The target is a restriction endonuclease from Chloroflexota.

Target sequence: MEIRELHTLEDIRRRLDRIHSFQSENPYPEYEDIAAWFDYLNSIKSIQGNFNNDIGFVSTLLAKRYLEEEFNLQGFNAADKPQGAPGLDIDVKLPDGRHLVAEIKTTSPYKSNDLGAQQINTFRNDFKKLREANADIKIFFVTEPRTFELMKLDKYKTLLTGVHVVLLPSGEEFVA

Starting binder sequence: QDIDDYLDQLENQFKDALKEAAQQLREAVREEMEAEGAGEEAIEAAMARIDNEEENAMEQFWQALININDDYEELQQ

Modelled complex:
Amino acid sequence: MEIRELHTLEDIRRRLDRIHSFQSENPYPEYEDIAAWFDYLNSIKSIQGNFNNDIGFVSTLLAKRYLEEEFNLQGFNAADKPQGAPGLDIDVKLPDGRHLVAEIKTTSPYKSNDLGAQQINTFRNDFKKLREANADIKIFFVTEPRTFELMKLDKYKTLLTGVHVVLLPSGEEFVA
Amino acid sequence: QDIDDYLDQLENQFKDALKEAAQQLREAVREEMEAEGAGEEAIEAAMARIDNEEENAMEQFWQALININDDYEELQQ
Repeated sequence: MEIRELHTLEDIRRRLDRIHSFQSENPYPEYEDIAAWFDYLNSIKSIQGNFNNDIGFVSTLLAKRYLEEEFNLQGFNAADKPQGAPGLDIDVKLPDGRHLVAEIKTTSPYKSNDLGAQQINTFRNDFKKLREANADIKIFFVTEPRTFELMKLDKYKTLLTGVHVVLLPSGEEFVA
Repeated sequence: QDIDDYLDQLENQFKDALKEAAQQLREAVREEMEAEGAGEEAIEAAMARIDNEEENAMEQFWQALININDDYEELQQ
């Protein structure tokens, strides 16, 4: 684990500790006191910060672990790229000289049997980035088991030809 | 009633409103930063933060849609 990755996890932990301390010092408001509920929830939100970014970072650490084990990845720093930065989530040269690119999606489908319409659009953008990349190894990481199974549908699988689809953290995979 | 179409309709309405609000925010923040003499790197960092917050708002809305779908499925049982 790189030093900046550790510092990022320590920051997440410190924010969680502050939430715990806040709750220890502040009992829940009375149900009738709506203003106190508003202040209570805003205080928690302020301490928590951007939780989706924290999940995104931890998901990148999961992908890093997989790449270290399966591809002997070395020297990758998940803290180097800001959340929301353009381009591929992972774009590295492996020790054996191969070029590896990857995208990571944490999306939970909101339909029972498919991704939602705009969710599909965000996936198509990632598929396009992987398809257009000039790389030896292409990986599409997902963290939701339902999303992983949906990638096996012909309409998605044909957009991922030659891409390794990997479910994190288990490491279950198929090649489209 | 097709719940999938209903959820997609709600999503499209939210996406459109969010996109418009985010674009207005980008324009306002850029104009203010330029008036204050901010450099290009600082402005681009602010735009990236707005893009990230727009994505996060969309993800939060998807969680609401998941909850609605779960409630609908529970009623079908």

Every structure and every effect on binding described here is computed, not measured.

## Variant 1: K15->Y

In the binder's first helix, K15 rests against the target's Q118. What does a tyrosine do in its place?

Result: K15->Y is predicted to stabilize the complex, and this variant becomes the incumbent, the best design so far and the base for further mutations. Y15 also leans on Q118, perhaps offering a broader, more rigid surface than lysine. The gain comes although the binder's E53 loses its hydrogen bond to the target's N50.

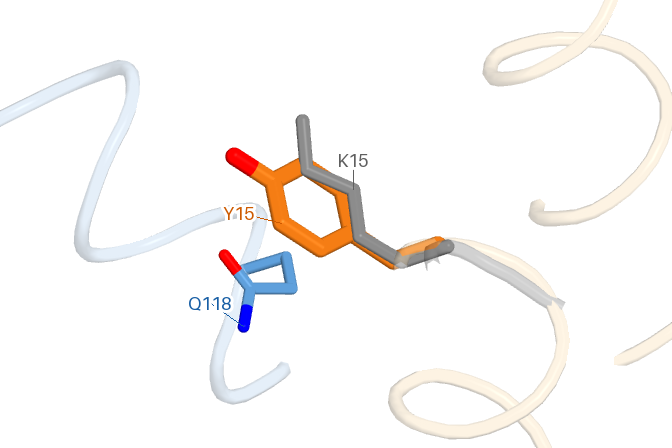
K15->Y beside the target's Q118, with the old side chain gray, the new one orange and target residues blue. Each close-up shows one of several predicted models, with close polar atoms joined by dashes; a bond that most other predictions lack is treated as absent in the text.

## Variant 2: Y15->G and E59->H

Y15 lies against the target's Q118, while E59, in the second helix, grazes the target's N52. How do glycine and histidine compare?

Result: The variant is a poorer predicted binder and is set aside. G15 has no lasting contact, and H59 only brushes the target's N52, T106 and T107. Glycine removes the ring and tends to loosen helices, a plausible cause, though H59 may contribute.

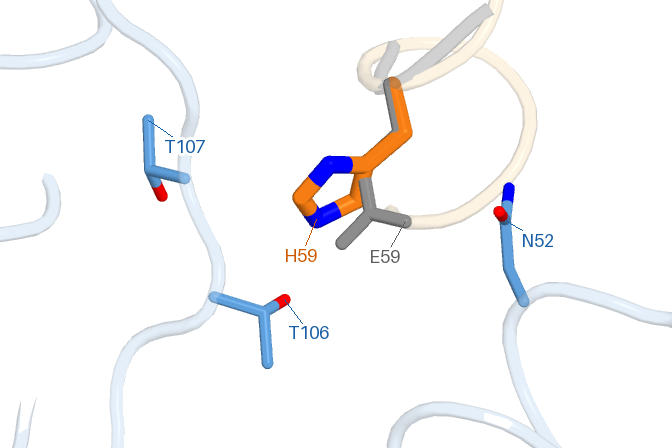
E59->H with the target's N52, T106 and T107.

## Variant 3: Q23->D and E27->Q

Neither Q23 nor E27, in the first helix, keeps contact with the target. Does moving a negative charge between them matter?

Result: Predicted binding is about the same, so the incumbent stays. The new residues are also clear of the target, which probably explains the indifference.

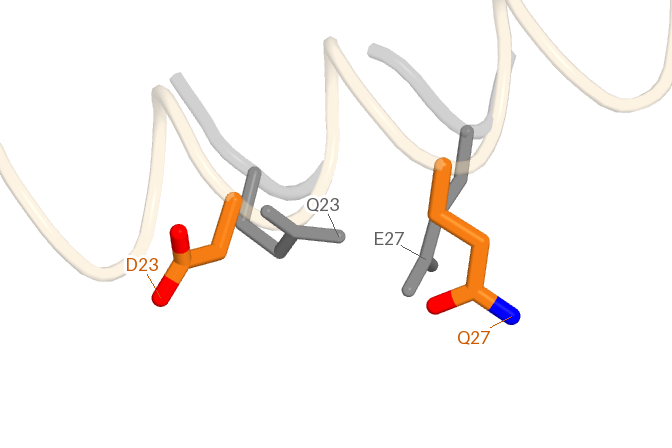
Q23->D and E27->Q, with no target residue near enough to draw.

## Variant 4: D4->E and N52->K

The binder's D4 sits against the target's K111, and its N52 hydrogen-bonds to the target's N53. What follows from lengthening one and making the other positive?

Result: The pair is predicted to destabilize the complex and is dropped. E4 keeps K111 and adds hydrogen bonds to the target's S112, while the binder's N69 loses its bond there. K52 merely skims the target's N53, Q83 and G84, so losing the asparagine's hydrogen bond may be the cost.

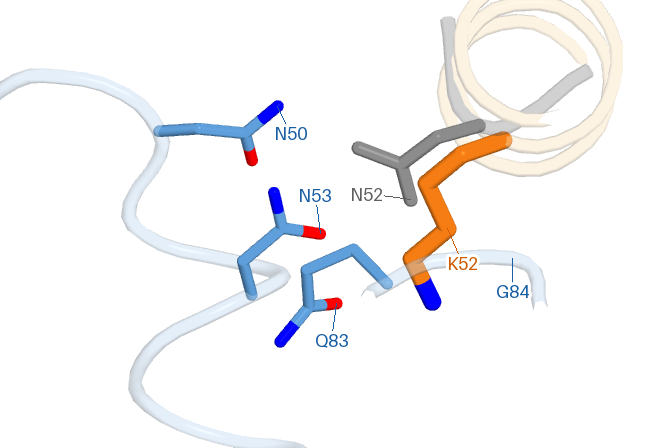
N52->K with the target's N50, N53, Q83 and G84.

## Variant 5: E11->D and D51->N

E11 nestles against the target's Y110 and Q118, hydrogen-bonding to the former and to the latter's backbone. D51, in the second helix, has no stable contact. What happens when the first is shortened and the second neutralized?

Result: This is a far better predicted binder and the new incumbent. D11 keeps the glutamate's contacts, while N51 settles against the target's G84 and hydrogen-bonds to its backbone. The binder's E59 and N56 register hydrogen bonds to the target's T107 and N53, respectively.

Aspartate may hold the same partners with less flexibility, and asparagine can donate a hydrogen bond where aspartate cannot. Either mutation, or both, could account for the gain.

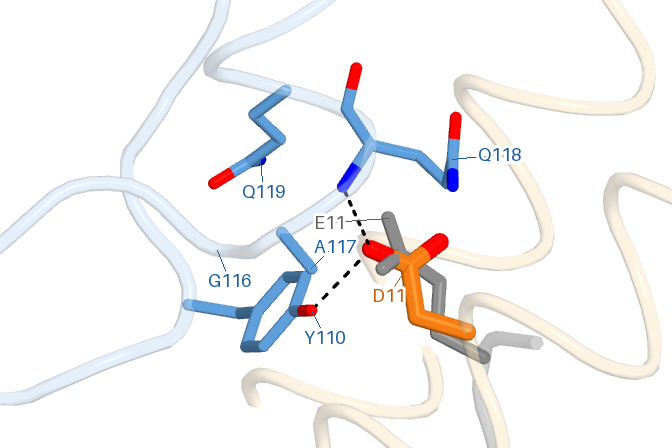
E11->D with the target's Y110, G116, A117, Q118 and Q119.

## Variant 6: E54->Q and M58->Q

E54 and M58 lie in the second helix without lasting target contacts. How does the design respond to glutamine at both?

Result: The mutations are predicted to destabilize the complex greatly and are discarded. No reliable binding arrangement emerges, and the original contacts do not explain why.

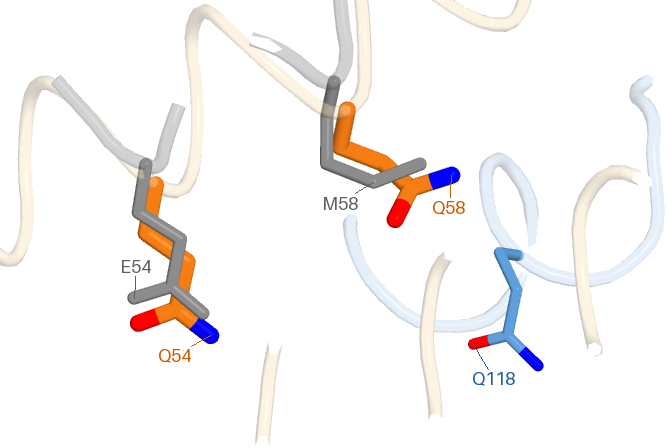
E54->Q and M58->Q near the target's Q118, with the variant superimposed on the incumbent's pose.

## Variant 7: D11->L and E59->T

D11 hydrogen-bonds to the target's Y110 and the Q118 backbone, and E59 to the target's T107. What do leucine and threonine make of these sites?

Result: The variant is a much poorer predicted binder, with no dependable placement on the target, and the incumbent stands. Leucine is close to aspartate in size, but its side chain cannot hydrogen-bond. Threonine may also be too short to reach T107.

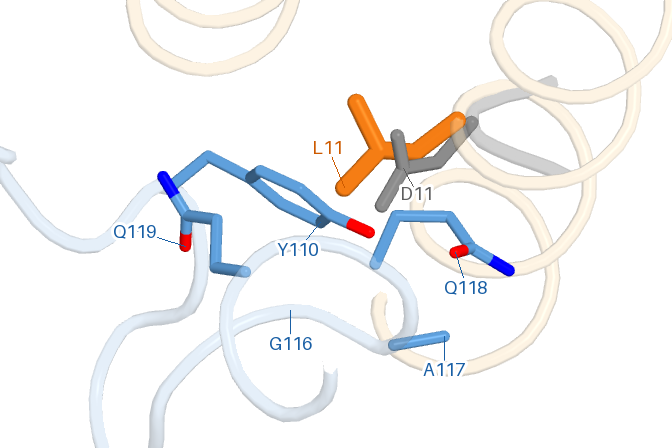
D11->L overlaid on the incumbent's pose, with the target's Y110, G116, A117, Q118 and Q119.

## Variant 8: D11->F and L65->W

D11 and L65 meet the target's Y110 from different helices. What is the effect of surrounding that tyrosine with aromatic rings?

Result: A large destabilization is predicted, the binder's position becomes uncertain, and neither mutation is kept. Phenylalanine gives up the aspartate's hydrogen bonding, and either ring could crowd Y110.

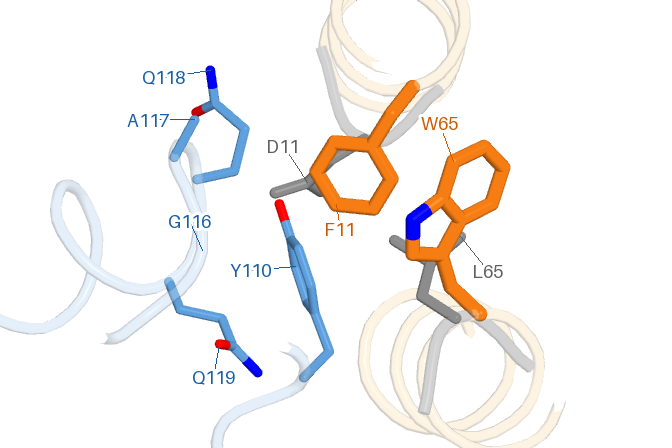
D11->F and L65->W placed on the incumbent's pose, with the target's Y110, G116, A117, Q118 and Q119.

## Variant 9: M58->Q and I66->Q

M58 has no persistent target contact, whereas I66, further along the second helix, rests on the target's S108 and Y110. What if both become polar?

Result: Predicted stability is essentially unchanged, and the incumbent remains. Q66 stays against Y110 and hydrogen-bonds to S108, and the binder's N69 gains a bond to the Y110 backbone. Q58 still has no steady partner. Its tolerance here points to E54->Q, alone or in combination, as the trouble in variant 6.

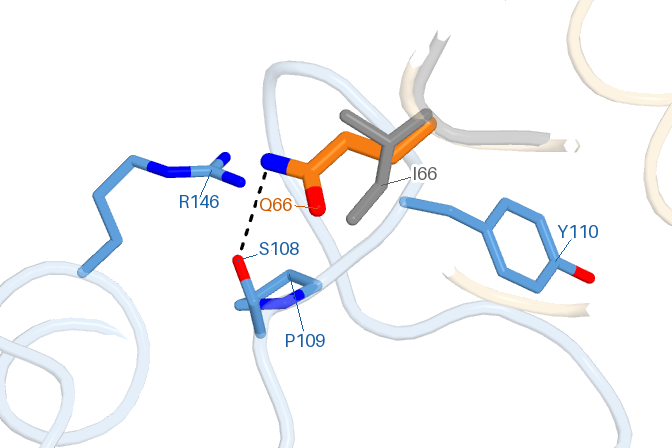
I66->Q with the target's S108, P109, Y110 and R146.

## Variant 10: D4->E and N56->Q

D4 touches the target's K111, and N56 hydrogen-bonds to the target's N53. What does an extra methylene in each do?

Result: The variant is neither a better nor a poorer predicted binder, and is not adopted. E4 adds a bond to the target's S112 backbone. Q56 keeps N53, bonds to the target's N50 and leans on its N52. The binder's N69 loses its bond to S112, so gains and losses may cancel. That E4 is tolerated here casts further suspicion on K52 in variant 4.

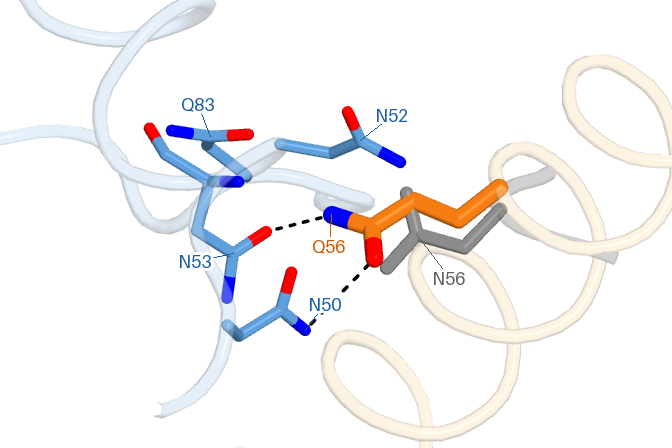
N56->Q with the target's N50, N52, N53 and Q83.

## Variant 11: Y15->P and N69->V

Y15 lies on the target's Q118, and N69, late in the second helix, hydrogen-bonds to the target's S112. How do proline and valine fare?

Result: They are predicted to destabilize the complex severely and are left behind. P15 still meets Q118, but V69 only grazes the target's Y110. The binder's D8 loses the target's A117, and its N12 loses a bond to Q118, although D4 and D16 find new bonds. Proline probably distorts the first helix, and valine's side chain cannot bond to S112.

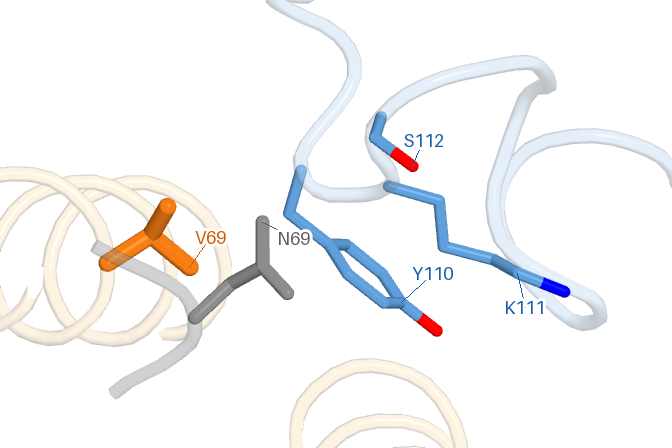
N69->V with the target's Y110, K111 and S112.

## Variant 12: L7->P and L65->V

Both leucines press against the target's Y110, one from each helix. What comes of making them proline and valine?

Result: The design is a far poorer predicted binder, so the incumbent holds. P7 makes a backbone hydrogen bond to Y110 and V65 still touches it, but the binder's D4 and N69 lose the target's K111 and S112, respectively. Both replacements are smaller and less suited to a helix, which may loosen the fit around the tyrosine.

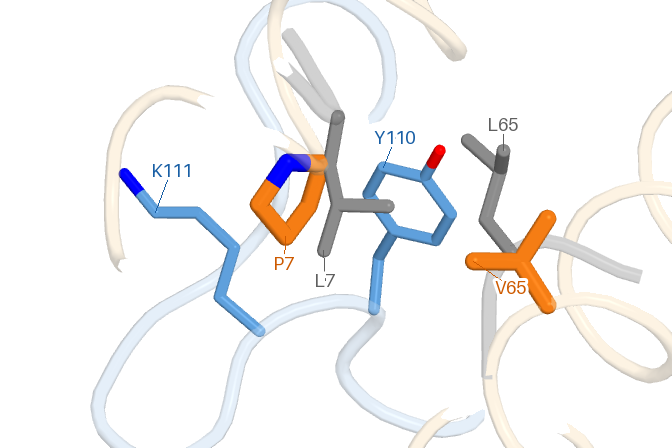
L7->P and L65->V with the target's Y110 and K111.

## Variant 13: D11->I and N52->H

D11 bridges the target's Y110 and Q118. The binder's N52 hydrogen-bonds to the target's N53 and rests on its Q83. What changes with isoleucine and histidine?

Result: Predicted stability falls sharply, no trustworthy arrangement is found, and the pair is dropped. Leucine, phenylalanine and isoleucine at position 11 have all accompanied this outcome. That suggests a need for a hydrogen-bond acceptor, although each came with another mutation.

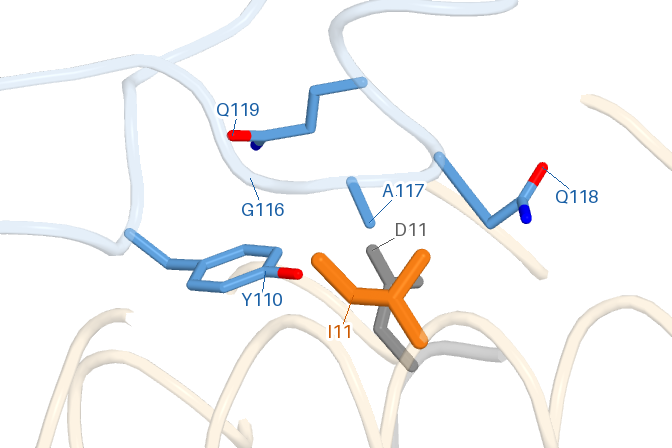
D11->I superimposed on the incumbent's pose, with the target's Y110, G116, A117, Q118 and Q119.

## Variant 14: I66->Q

I66 sits against the target's S108 and Y110. What does glutamine do here on its own?

Result: The mutation is predicted to leave stability about where it was and is not carried forward. Q66 again touches Y110 and hydrogen-bonds to S108, apparently an even trade for the isoleucine's nonpolar contact.

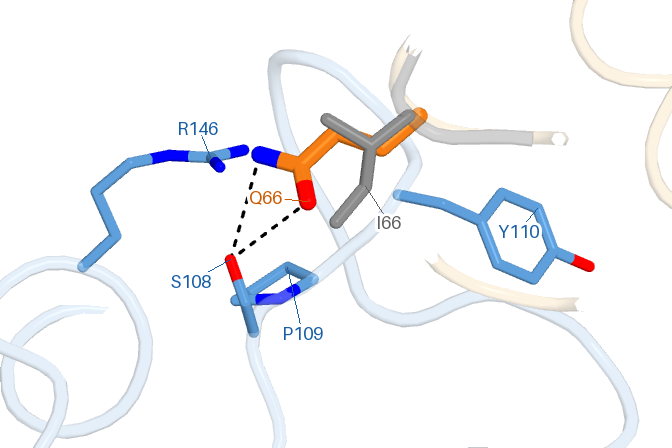
I66->Q with the target's S108, P109, Y110 and R146.

## Variant 15: Q60->A and L65->I

Q60 just brushes the target's N52, while L65 lies against the target's Y110. What happens when one is trimmed and the other swapped for its isomer?

Result: The variant is a poorer predicted binder and is passed over. A60 has no steady contact. I65 still touches Y110, but the binder's L7 no longer does, and its N69 and E73 lose their bonds to the target's S112. Branching nearer the backbone, as with valine, may shift the packing, though A60 could share the cost.

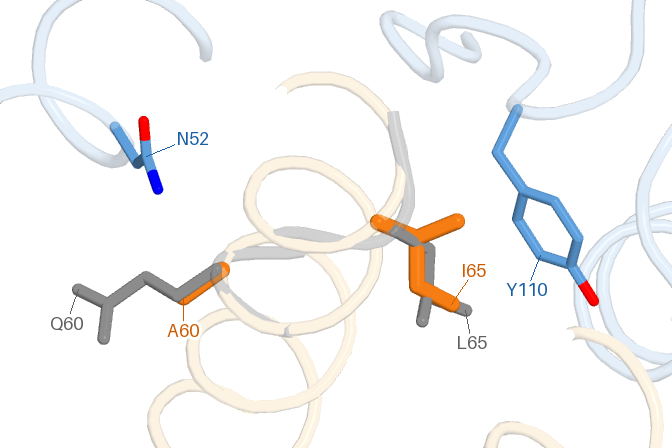
L65->I and Q60->A with the target's N52 and Y110.

## Variant 16: D4->N and I66->F

D4 lies beside the target's K111, and I66 against its S108 and Y110. How do a neutral amide and an aromatic ring compare?

Result: Together they are predicted to destabilize the complex, leaving the incumbent in place. N4 still touches K111 but lacks a complementary charge. F66 keeps Y110 and loses S108, which both isoleucine and glutamine reach. Either change could be responsible.

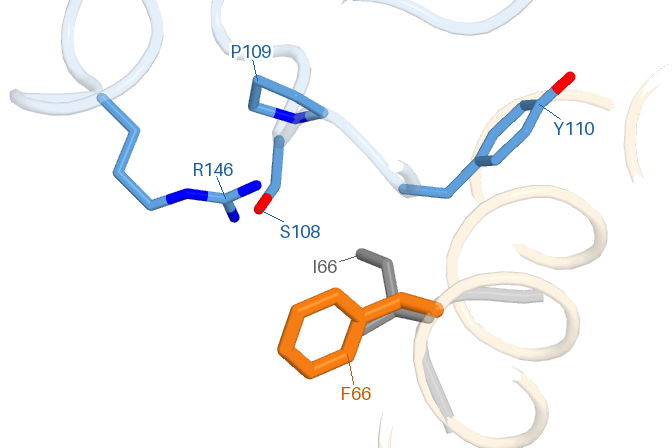
I66->F with the target's S108, P109, Y110 and R146.

## Variant 17: D4->M and A48->D

D4 contacts the target's K111, while A48, in the second helix, skims the target's Q83, G84 and A85. What if the acid is removed from one site and introduced at the other?

Result: This is a poorer predicted binder, and it is not kept. M4 stays against K111, D48 presses on G84 and A85, and the binder's N69 loses its bond to the target's S112. Removing a charge near lysine may be costly, as may placing one against a loop without a bonding partner.

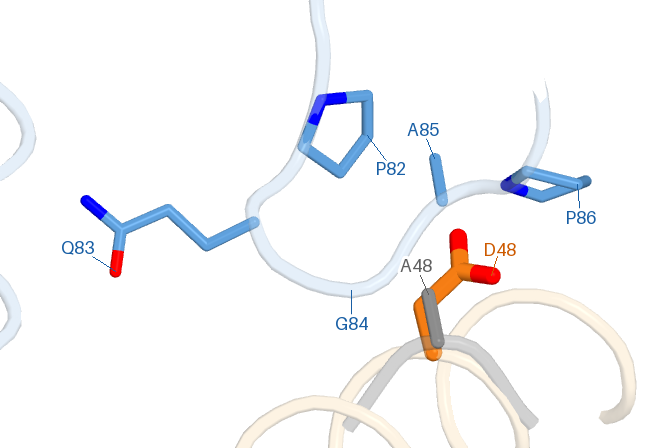
A48->D with the target's P82, Q83, G84, A85 and P86.

## The final design

The best design is variant 5, which carries E11->D, K15->Y and D51->N. It is a far better predicted binder than the start, with a confidently modelled interface.

Final binder sequence: QDIDDYLDQLDNQFYDALKEAAQQLREAVREEMEAEGAGEEAIEAAMARINNEEENAMEQFWQALININDDYEELQQ

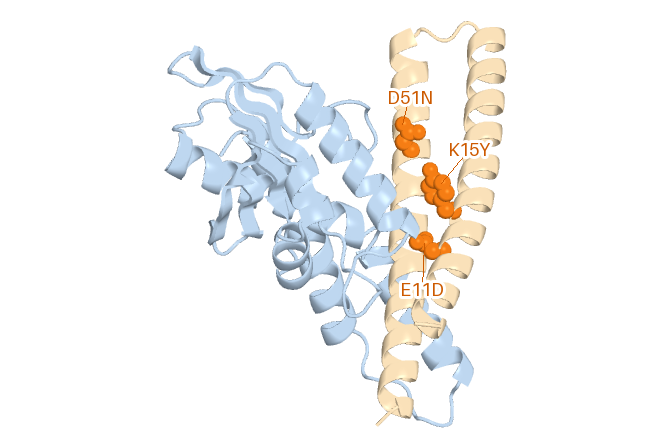
The whole final complex, with the target pale blue, the binder pale orange and side chains that differ from the start as orange spheres.

## What this target wants

The predictions favor a binder that encloses the target's Y110 and Q118 between two helices. On the binder, L7, L65 and W62 supply nonpolar packing around Y110, while D8 and D11 hydrogen-bond to it and to the nearby backbone. N12 bonds to Q118, and tyrosine is preferred to lysine at position 15. Acids suit the target's K111: D8 forms a salt bridge, and position 4 appears to accept aspartate or glutamate.

Along the second helix, the models favor polar side chains: N51 for the target's G84 backbone, N52 and N56 for its N53, E59 for its T107, and N69 and E73 for its S112. Position 66 takes isoleucine or glutamine, and extra hydrogen bonds alone do not ensure better predicted binding.

The predictions argue against hydrophobic residues at 11, proline or glycine in the contacting part of the first helix, reshaping L65, and larger side chains at 52. E54 also seems worth keeping despite having no steady target contact. These cautions come from paired mutations, so each remains an inference.